Side-chain edits in a nanobody against a Burkholderiales cupin

The site on this target, an (S)-ureidoglycine aminohydrolase cupin domain-containing protein from Burkholderiales, posed a mixed chemical problem. Its strands and loops placed aromatic and aliphatic side chains beside charged residues and exposed backbone, so a binder had to cover nonpolar surface without leaving buried polar groups unpaired. All structures and all shifts in binding described here were computed, and none was checked by experiment.

Target sequence: MSIQKLESSSVAPTHTLPDWGAVGLPLGEPVCQLRGQKMVLPLNNQPEVGLWECSPGRFRRQVVSAETMHVLSGDAVFTPDGGAPVALCQGDVYFFPANTTGEWEIRSTMRKVYVLFKQD

Starting nanobody (VHH): DVQLVESGGGLVQAGGSLRVSCAASGRTSSIKIMGWFRQAPGKEREFVAAIVWSGGTTYYADSVKGRFTISRDSAKNTVYLQMNSLKPEDTAVYYCAASNDSRLYLFKGPSFYDYWGQGTQVTVSS

A model of the two together, with the target as the first chain:
């Protein structure tokens, strides 16, 4: 197994990232548009690592897996269900525990590197 | 791995109905969501409907709401798409898709789905 790389993750133009479509659970308009690129990993029990980019808008997050996020650019607020809003800022790393549900507000196009822990 | 096999496509007159089905086999216990996409000639593959395996929550593209119904039979690992009030613009190859991924805000994008069927043709004549 060789070392894997996400090329140009912080500087690649948006239009060069694979299209991931409109967000599935939008909360009004504008509807967030997603782009991203997964690392190619041969092992199913390895965490997923990838690049994620999201245009402005609001949507619901429902994710069973835990996720670490490193914000490369942009800004957003995540409000956990029943909790206080959390501002996500460029340069910071955030850990979202398993089964974190809530609402994203993407205020300017946000790009992150993520690690998703996909264990059953 | 997971294998998906569609069936039930065919030719139908506008205003008519058709039901397609998709049977999943293999390592199906990890499937979190199944859905249907369609692709008309010269167009990109577009989302049609999805069903979350646990609990059975359903989602639909705006263009099919009120006309199409997705359902599942958990015992048979099968999903169905009931298509009513069919229009010529519904003509497409319909693809079944499945994902082990729990990030439900991604379900409208084809990249979310790990497993795909071969597709079944639905043709709606005017």
């Amino acid at each position: 197994m060789s070392i894997q790389k996400l090329e140009s993750s912080s500087v690649a133009p948006t239009h060069t990232l694979p299209d991931w479509g409109a967000v599935g659970l939008p909360l009004g308009e504008p509807v967030c548009q997603l782009r991203g690129q997964k690392m190619v990993l041969p092992l199913n029990n390895q965490p997923e690592v990838g690049l994620w980019e999201c245009s402005p808008g609001r949507f619901r997050r429902q994710v069973v897996s835990a996720e670490t996020m490193h914000v490369l650019s942009g800004d957003a607020v995540f409000t956990p269900d029943g909790g206080a809003p959390v501002a996500l800022c460029q340069g910071d790393v955030y850990f979202f525990p398993a089964n974190t549900t809530g609402e994203w507000e993407i205020r300017s196009t946000m790009r992150k590197v993520y690690v998703l822990f996909k264990q059953d | 791995d997971v294998q998906l096999v569609e069936s039930g496509g065919g030719l139908v007159q506008a205003g008519g109905s058709l039901r397609v089905s998709c049977a999943a086999s293999g390592r199906t216990s990890s499937i979190k969501i199944m859905g249907w996409f369609r692709q008309a000639p010269g167009k990109e593959r577009e989302f049609v409907a999805a069903i979350v395996w646990s609990g059975g929550t359903t989602y639909y593209a705006d263009s099919v709401k009120g006309r199409f119904t997705i359902s599942r039979d958990s015992a048979k690992n099968t999903v169905y798409l009931q298509m009513n009030s069919l229009k010529p613009e519904d003509t497409a190859v319909y693809y079944c898709a499945a994902s082990n991924d729990s990030r439900l805000y991604l379900f409208k994008g084809p990249s979310f789905y790990d497993y795909w069927g071969q597709g079944t043709q639905v043709t709606v004549s005017s």

Numbering runs sequentially along each chain and follows no antibody scheme. Each mutant was made from the best design so far and compared with it.

The first mutant carried p.Tyr105Gly in CDR3. The tyrosine had rested against target Val23, Leu34, Phe59, Arg61 and Val63, with a hydrogen bond to Trp52 and a main-chain hydrogen bond to Gly24. The result was a large predicted loss, and no reliable complex could be modelled. Removing the ring probably emptied a largely nonpolar pocket, and glycine may also have loosened the loop.

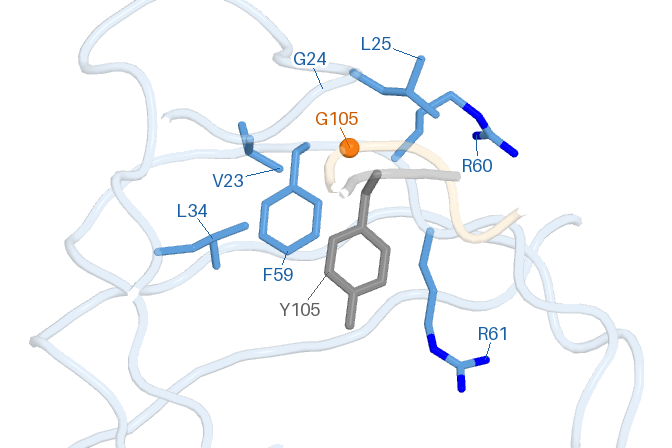
The p.Tyr105Gly edit laid onto the earlier pose, with the old side chain in gray, the new residue in orange and target residues, including Val23, Leu34, Phe59 and Arg61, in blue. In every panel, a dashed line is a polar contact in that particular model; the discussion ignores those that don't recur across predictions.

In p.Tyr59Phe + p.Phe107Tyr, a hydroxyl was removed in CDR2 and another added in CDR3. Both original rings had touched target Leu25, and binder Phe107 also met target Gly24. This mutant ranked far lower. Its placement was uncertain, leaving open whether the missing hydroxyl, the added one or both were responsible.

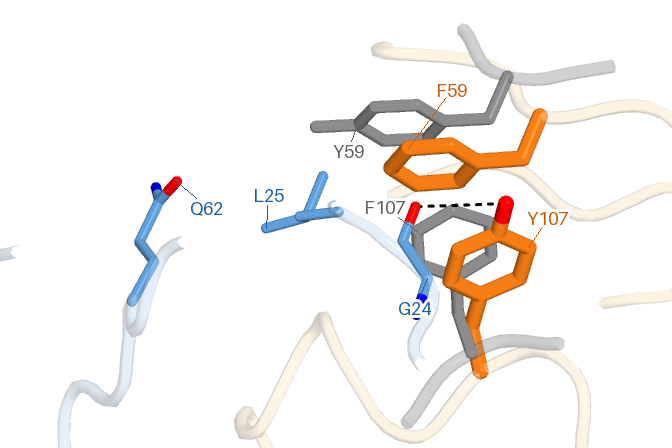
The p.Tyr59Phe + p.Phe107Tyr edits with target Gly24, Leu25 and Gln62.

The pair p.Arg103Asp + p.Ser111Asn altered CDR3, where the arginine had formed a salt bridge with target Glu48 and lain along Val63, Tyr114 and Leu116, close to the like charge of Lys38. The serine had touched target Trp20. A large predicted loss followed, with no dependable binding geometry. Charge reversal could have turned attraction to Glu48 into repulsion, although the effect of the asparagine was not separated.

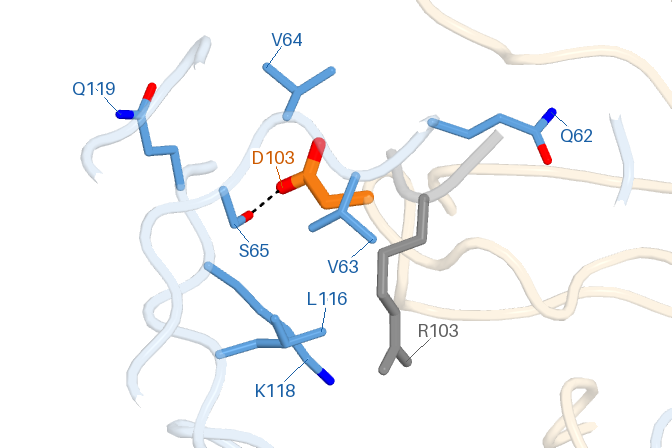
The p.Arg103Asp edit with target residues including Val63, Leu116 and Lys118.

Another mutant combined p.Leu104Val + p.Tyr105Phe + p.Gly109Ser in CDR3. The leucine backbone had paired with that of target Gln62, the tyrosine had occupied its pocket beside target Trp52, and the glycine had grazed target Trp20. The combination ranked far lower and could not be placed with confidence. Loss of the hydroxyl that probably bonded to Trp52 was one plausible cause, but the branched valine or the serine could also have disturbed the loop.

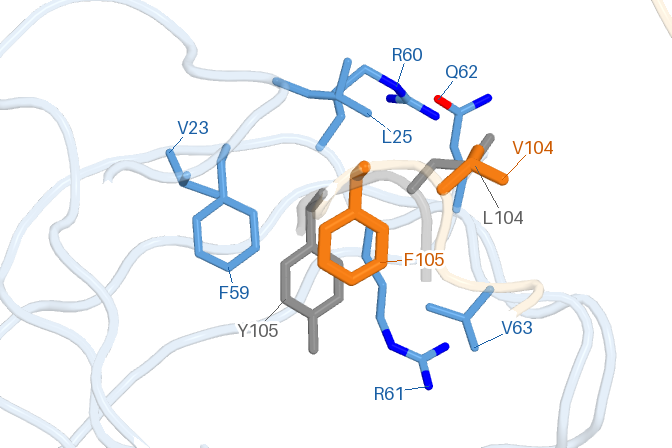
The p.Leu104Val + p.Tyr105Phe edits laid onto the earlier pose, with target residues including Phe59, Arg61, Gln62 and Val63.

With p.Ser102Arg + p.Tyr105Asn, a CDR3 serine lying against target Val64 became long and charged, while the pocket tyrosine became small and polar. The predicted loss was large, and the model gave no trustworthy contacts. Asparagine can form hydrogen bonds but presumably could not replace the ring's surface against target Leu34 and Phe59. The arginine's share remained unknown.

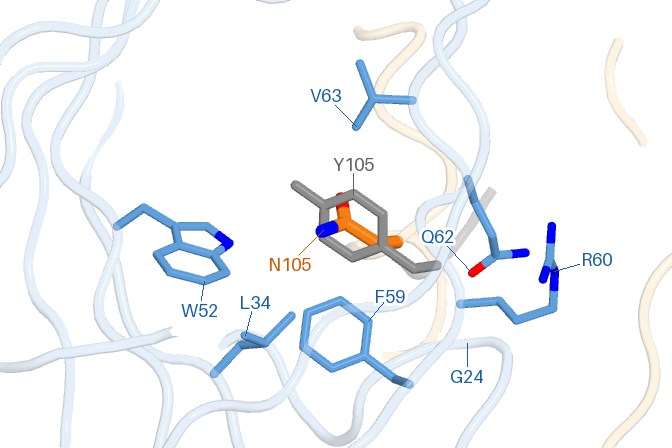
The p.Tyr105Asn edit with target residues including Leu34, Trp52, Phe59 and Val63.

The single edit p.Asp101Phe removed a CDR3 carboxylate that had sat near the like charge of target Glu48. It ranked lower, and no convincing complex emerged. Any relief of repulsion was apparently outweighed, perhaps because the ring was too bulky or because the aspartate helped to shape the loop.

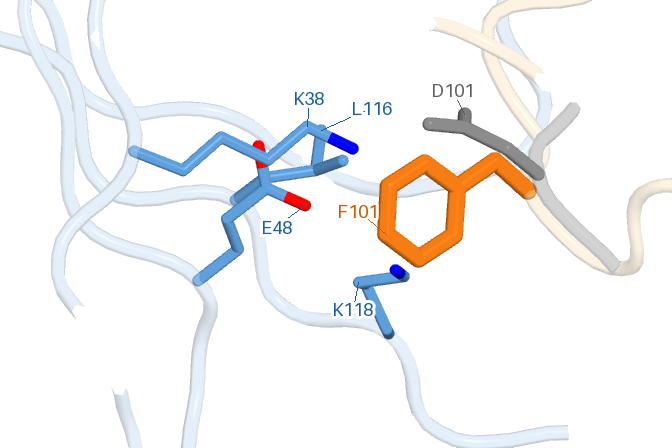
The p.Asp101Phe edit laid onto the earlier pose, with target Lys38, Glu48, Leu116 and Lys118.

In p.Tyr59Ile + p.Lys108Arg, both edits faced one target loop, where the tyrosine had contacted Leu25 and the CDR3 lysine Gly24. The outcome was a predicted loss, with the new contacts unresolved. Since the positive charge was retained, side-chain shape or hydrogen bonding may have mattered at either position.

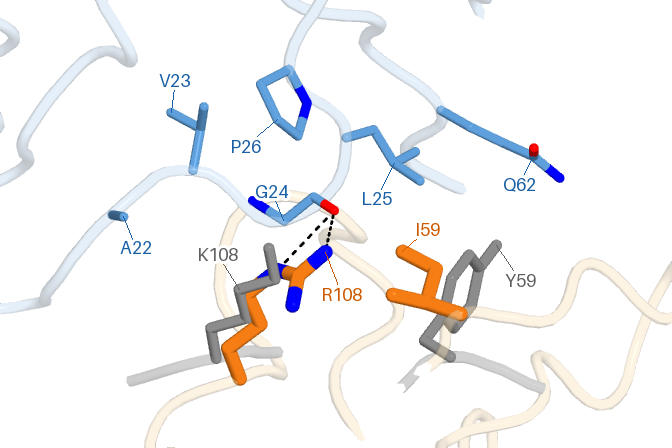
The p.Tyr59Ile + p.Lys108Arg edits with target residues including Gly24, Leu25 and Gln62.

The edits p.Tyr105Ala + p.Phe107Asn replaced the ring in the pocket and the ring covering target Gly24 and Leu25. This mutant ranked far below the starting design and had no well-defined position on the target. Lost nonpolar packing was the likely reason, though the cost could not be divided between the edits.

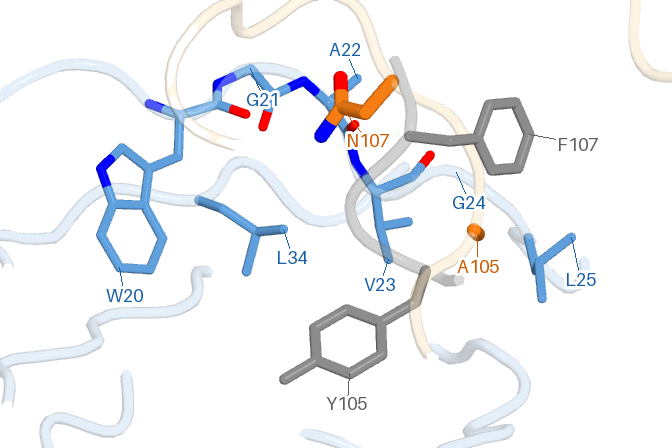
The p.Tyr105Ala + p.Phe107Asn edits laid onto the earlier pose, with target residues including Val23, Gly24, Leu25 and Leu34.

The mutant p.Tyr59Leu + p.Leu106Tyr + p.Phe107Asp changed both aromatic neighbours of target Leu25, along with a CDR3 leucine that had only brushed target Trp20 and Leu34. It produced a large predicted loss and no reliable pose. A carboxylate against Leu25 would be costly to strip of water, but either accompanying edit could have contributed.

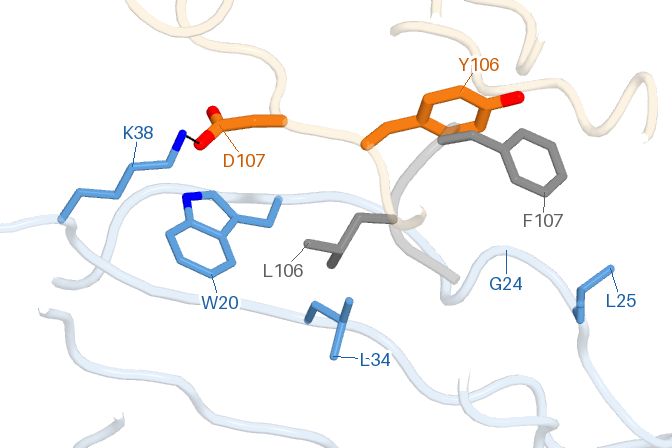
The p.Leu106Tyr + p.Phe107Asp edits with target residues including Trp20, Gly24, Leu25 and Leu34.

In CDR1, p.Ile33Met exchanged a branched side chain with no persistent target contact for a more flexible, unbranched one. The predicted gain was large, and this mutant became the best design so far. The methionine made no persistent contact either, so the contacts did not explain the result. Packing within the nanobody may have changed in a way that supported the binding loops.

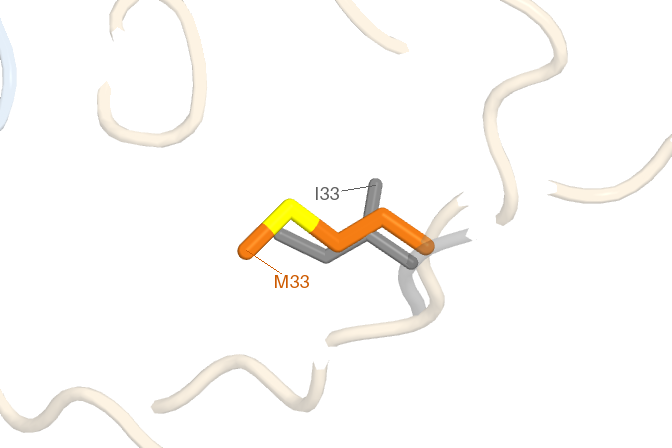
The p.Ile33Met edit, with no target residue near enough to be drawn.

On that background, p.Lys32Asn + p.Asp114Ser neutralized a charge in CDR1 and another in CDR3, at positions that had not consistently touched the target. The mutant ranked higher, and both edits were carried forward. Neither new residue engaged the target steadily, but binder Tyr59 gained a hydrogen bond to target Gln62. An indirect adjustment of the loops was plausible, with neither edit individually credited.

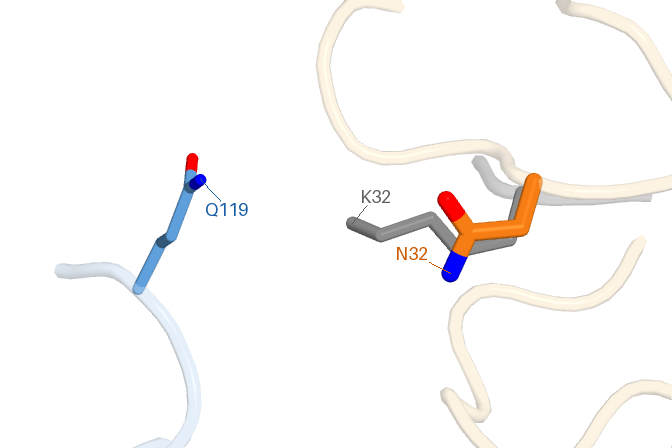
The p.Lys32Asn edit with target Gln119.

Next came p.Tyr59Gln + p.Arg103Ser. In the best design so far, the tyrosine touched target Leu25 and bonded to Gln62, while the arginine paired with target Glu48, hydrogen-bonded to Tyr114 and lay against Trp20, Val63 and Leu116. The mutant ranked far lower, and its interface could not be modelled reliably. Serine offered neither the charge nor the reach of arginine, a likely cost, although the loss of the tyrosine ring may have added to it.

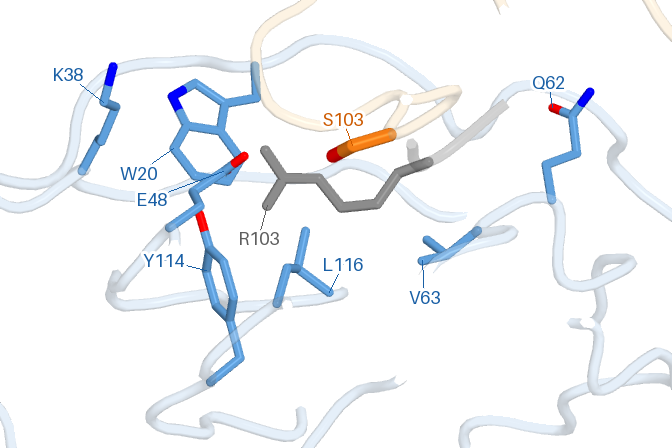
The p.Arg103Ser edit with target residues including Trp20, Glu48, Val63, Tyr114 and Leu116.

The edit p.Leu106Tyr was then made alone, enlarging the residue that lightly touched target Trp20 and Leu34. A large predicted loss resulted. The tyrosine packed against both target residues, while the bond between binder Tyr59 and target Gln62 disappeared. The larger ring may have displaced the nanobody from its preferred seat, so that closer local contact came at the expense of the overall fit.

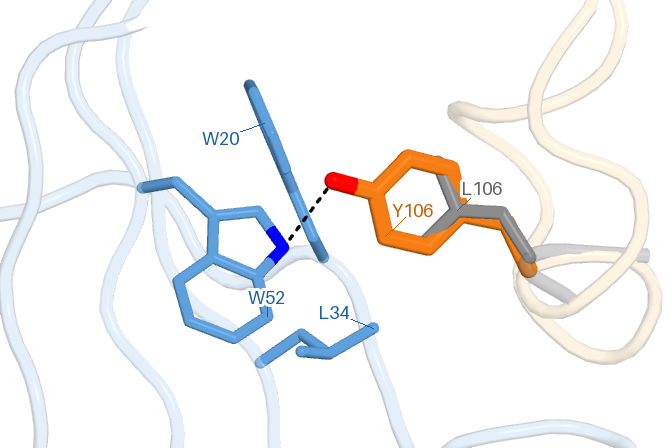
The p.Leu106Tyr edit with target Trp20, Leu34 and Trp52.

The combination p.Val52Ile + p.Ser99Met + p.Gly109Gln enlarged one CDR2 residue and two in CDR3, none of which had a lasting target contact in the best design so far. It gave a predicted gain, and all three edits were kept. Binder Gln109 lay against target Trp20 and Gly21 and hydrogen-bonded to the backbone of Ala22. Binder Ile52 just reached target Gln62, and the new methionine had no steady contact. Elsewhere, binder Phe112 settled against target Trp20, and binder Tyr59 lost its bond to Gln62, which suggested that this bond was dispensable. Better coverage around Trp20 was a plausible reason for the gain, but no edit was tested alone.

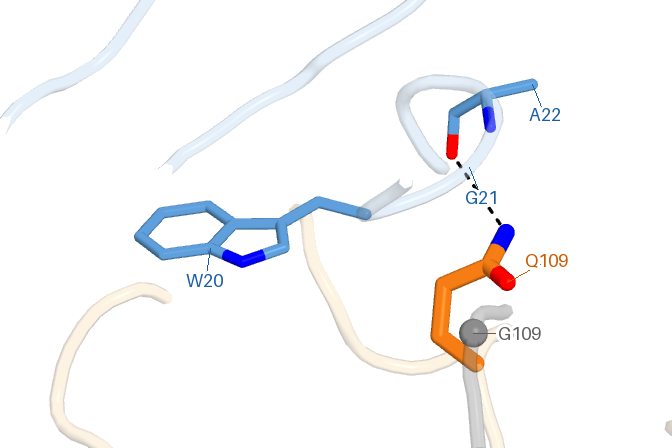
The p.Gly109Gln edit with target Trp20, Gly21 and Ala22.

With p.Phe107Ile, a branched aliphatic group replaced the ring that had spanned target Gly24 and Leu25. The mutant ranked far lower. Isoleucine still met Gly24 but no longer packed against Leu25. Binder Ser102 exchanged its main-chain pairing with target Val64 for a different hydrogen bond to that backbone and lost its packing against Ser65. Binder Arg103 left target Trp20 and approached the like charge of Lys118. Hydrophobicity alone therefore seemed insufficient, and the ring's reach probably helped to seat the rest of CDR3.

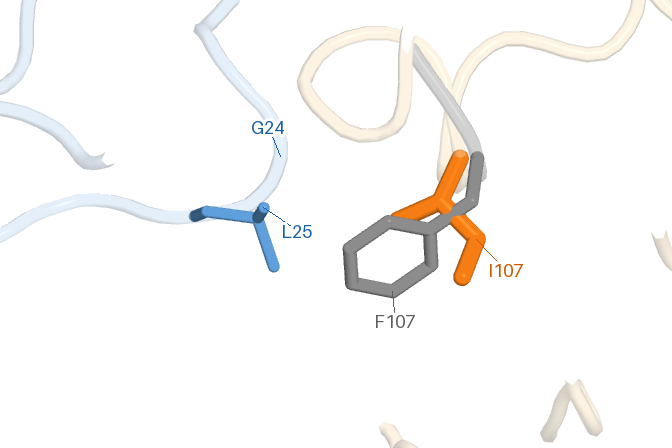
The p.Phe107Ile edit with target Gly24 and Leu25.

The best design overall carried p.Lys32Asn + p.Ile33Met + p.Val52Ile + p.Ser99Met + p.Gly109Gln + p.Asp114Ser. It ranked far higher than the starting nanobody, and its interface was predicted with confidence.

Final sequence: DVQLVESGGGLVQAGGSLRVSCAASGRTSSINMMGWFRQAPGKEREFVAAIIWSGGTTYYADSVKGRFTISRDSAKNTVYLQMNSLKPEDTAVYYCAAMNDSRLYLFKQPSFYSYWGQGTQVTVSS

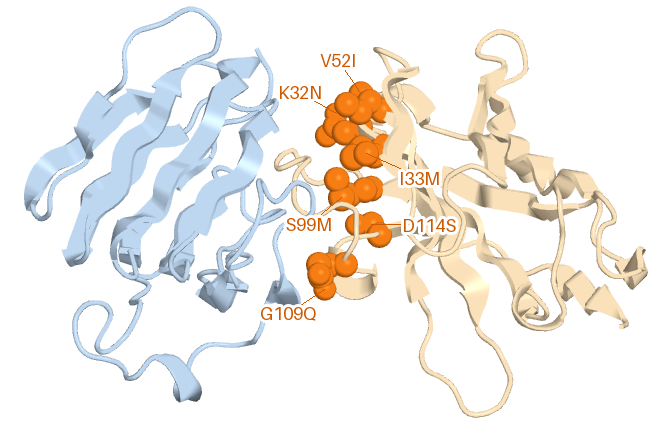
The whole final complex, with the target in pale blue, the binder in pale orange and side chains that differ from the start as orange spheres.

Taken together, the predictions favored an interface carried by CDR3. Its core was binder Tyr105, with a ring for the target pocket at Leu34, Phe59, Arg61 and Val63 and a hydrogen bond to Trp52; binder Arg103, long and positive enough to cross nonpolar surface and pair with target Glu48; and binder Phe107, covering target Gly24 and Leu25. Single edits supported the choices at 105 and 107, whereas the case for Arg103, and for binder Tyr59 beside Leu25, rested on contacts and combined edits. Binder Ser102, Leu104 and Tyr105 secured the loop through main-chain hydrogen bonds, and binder Lys108 bonded to the backbone of target Gly24.

Predicted gains came from leaving that core intact and editing around it, with methionine at binder position 33 and, within groups of edits, neutral residues at 32 and 114, larger ones at 52 and 99, and a glutamine at 109 that reached the target backbone. The predictions disfavored removing the ring at 105 or 107 and introducing the bulky aromatics tried at 101 and 106, as well as the combinations that shortened Arg103 and removed or reversed its charge.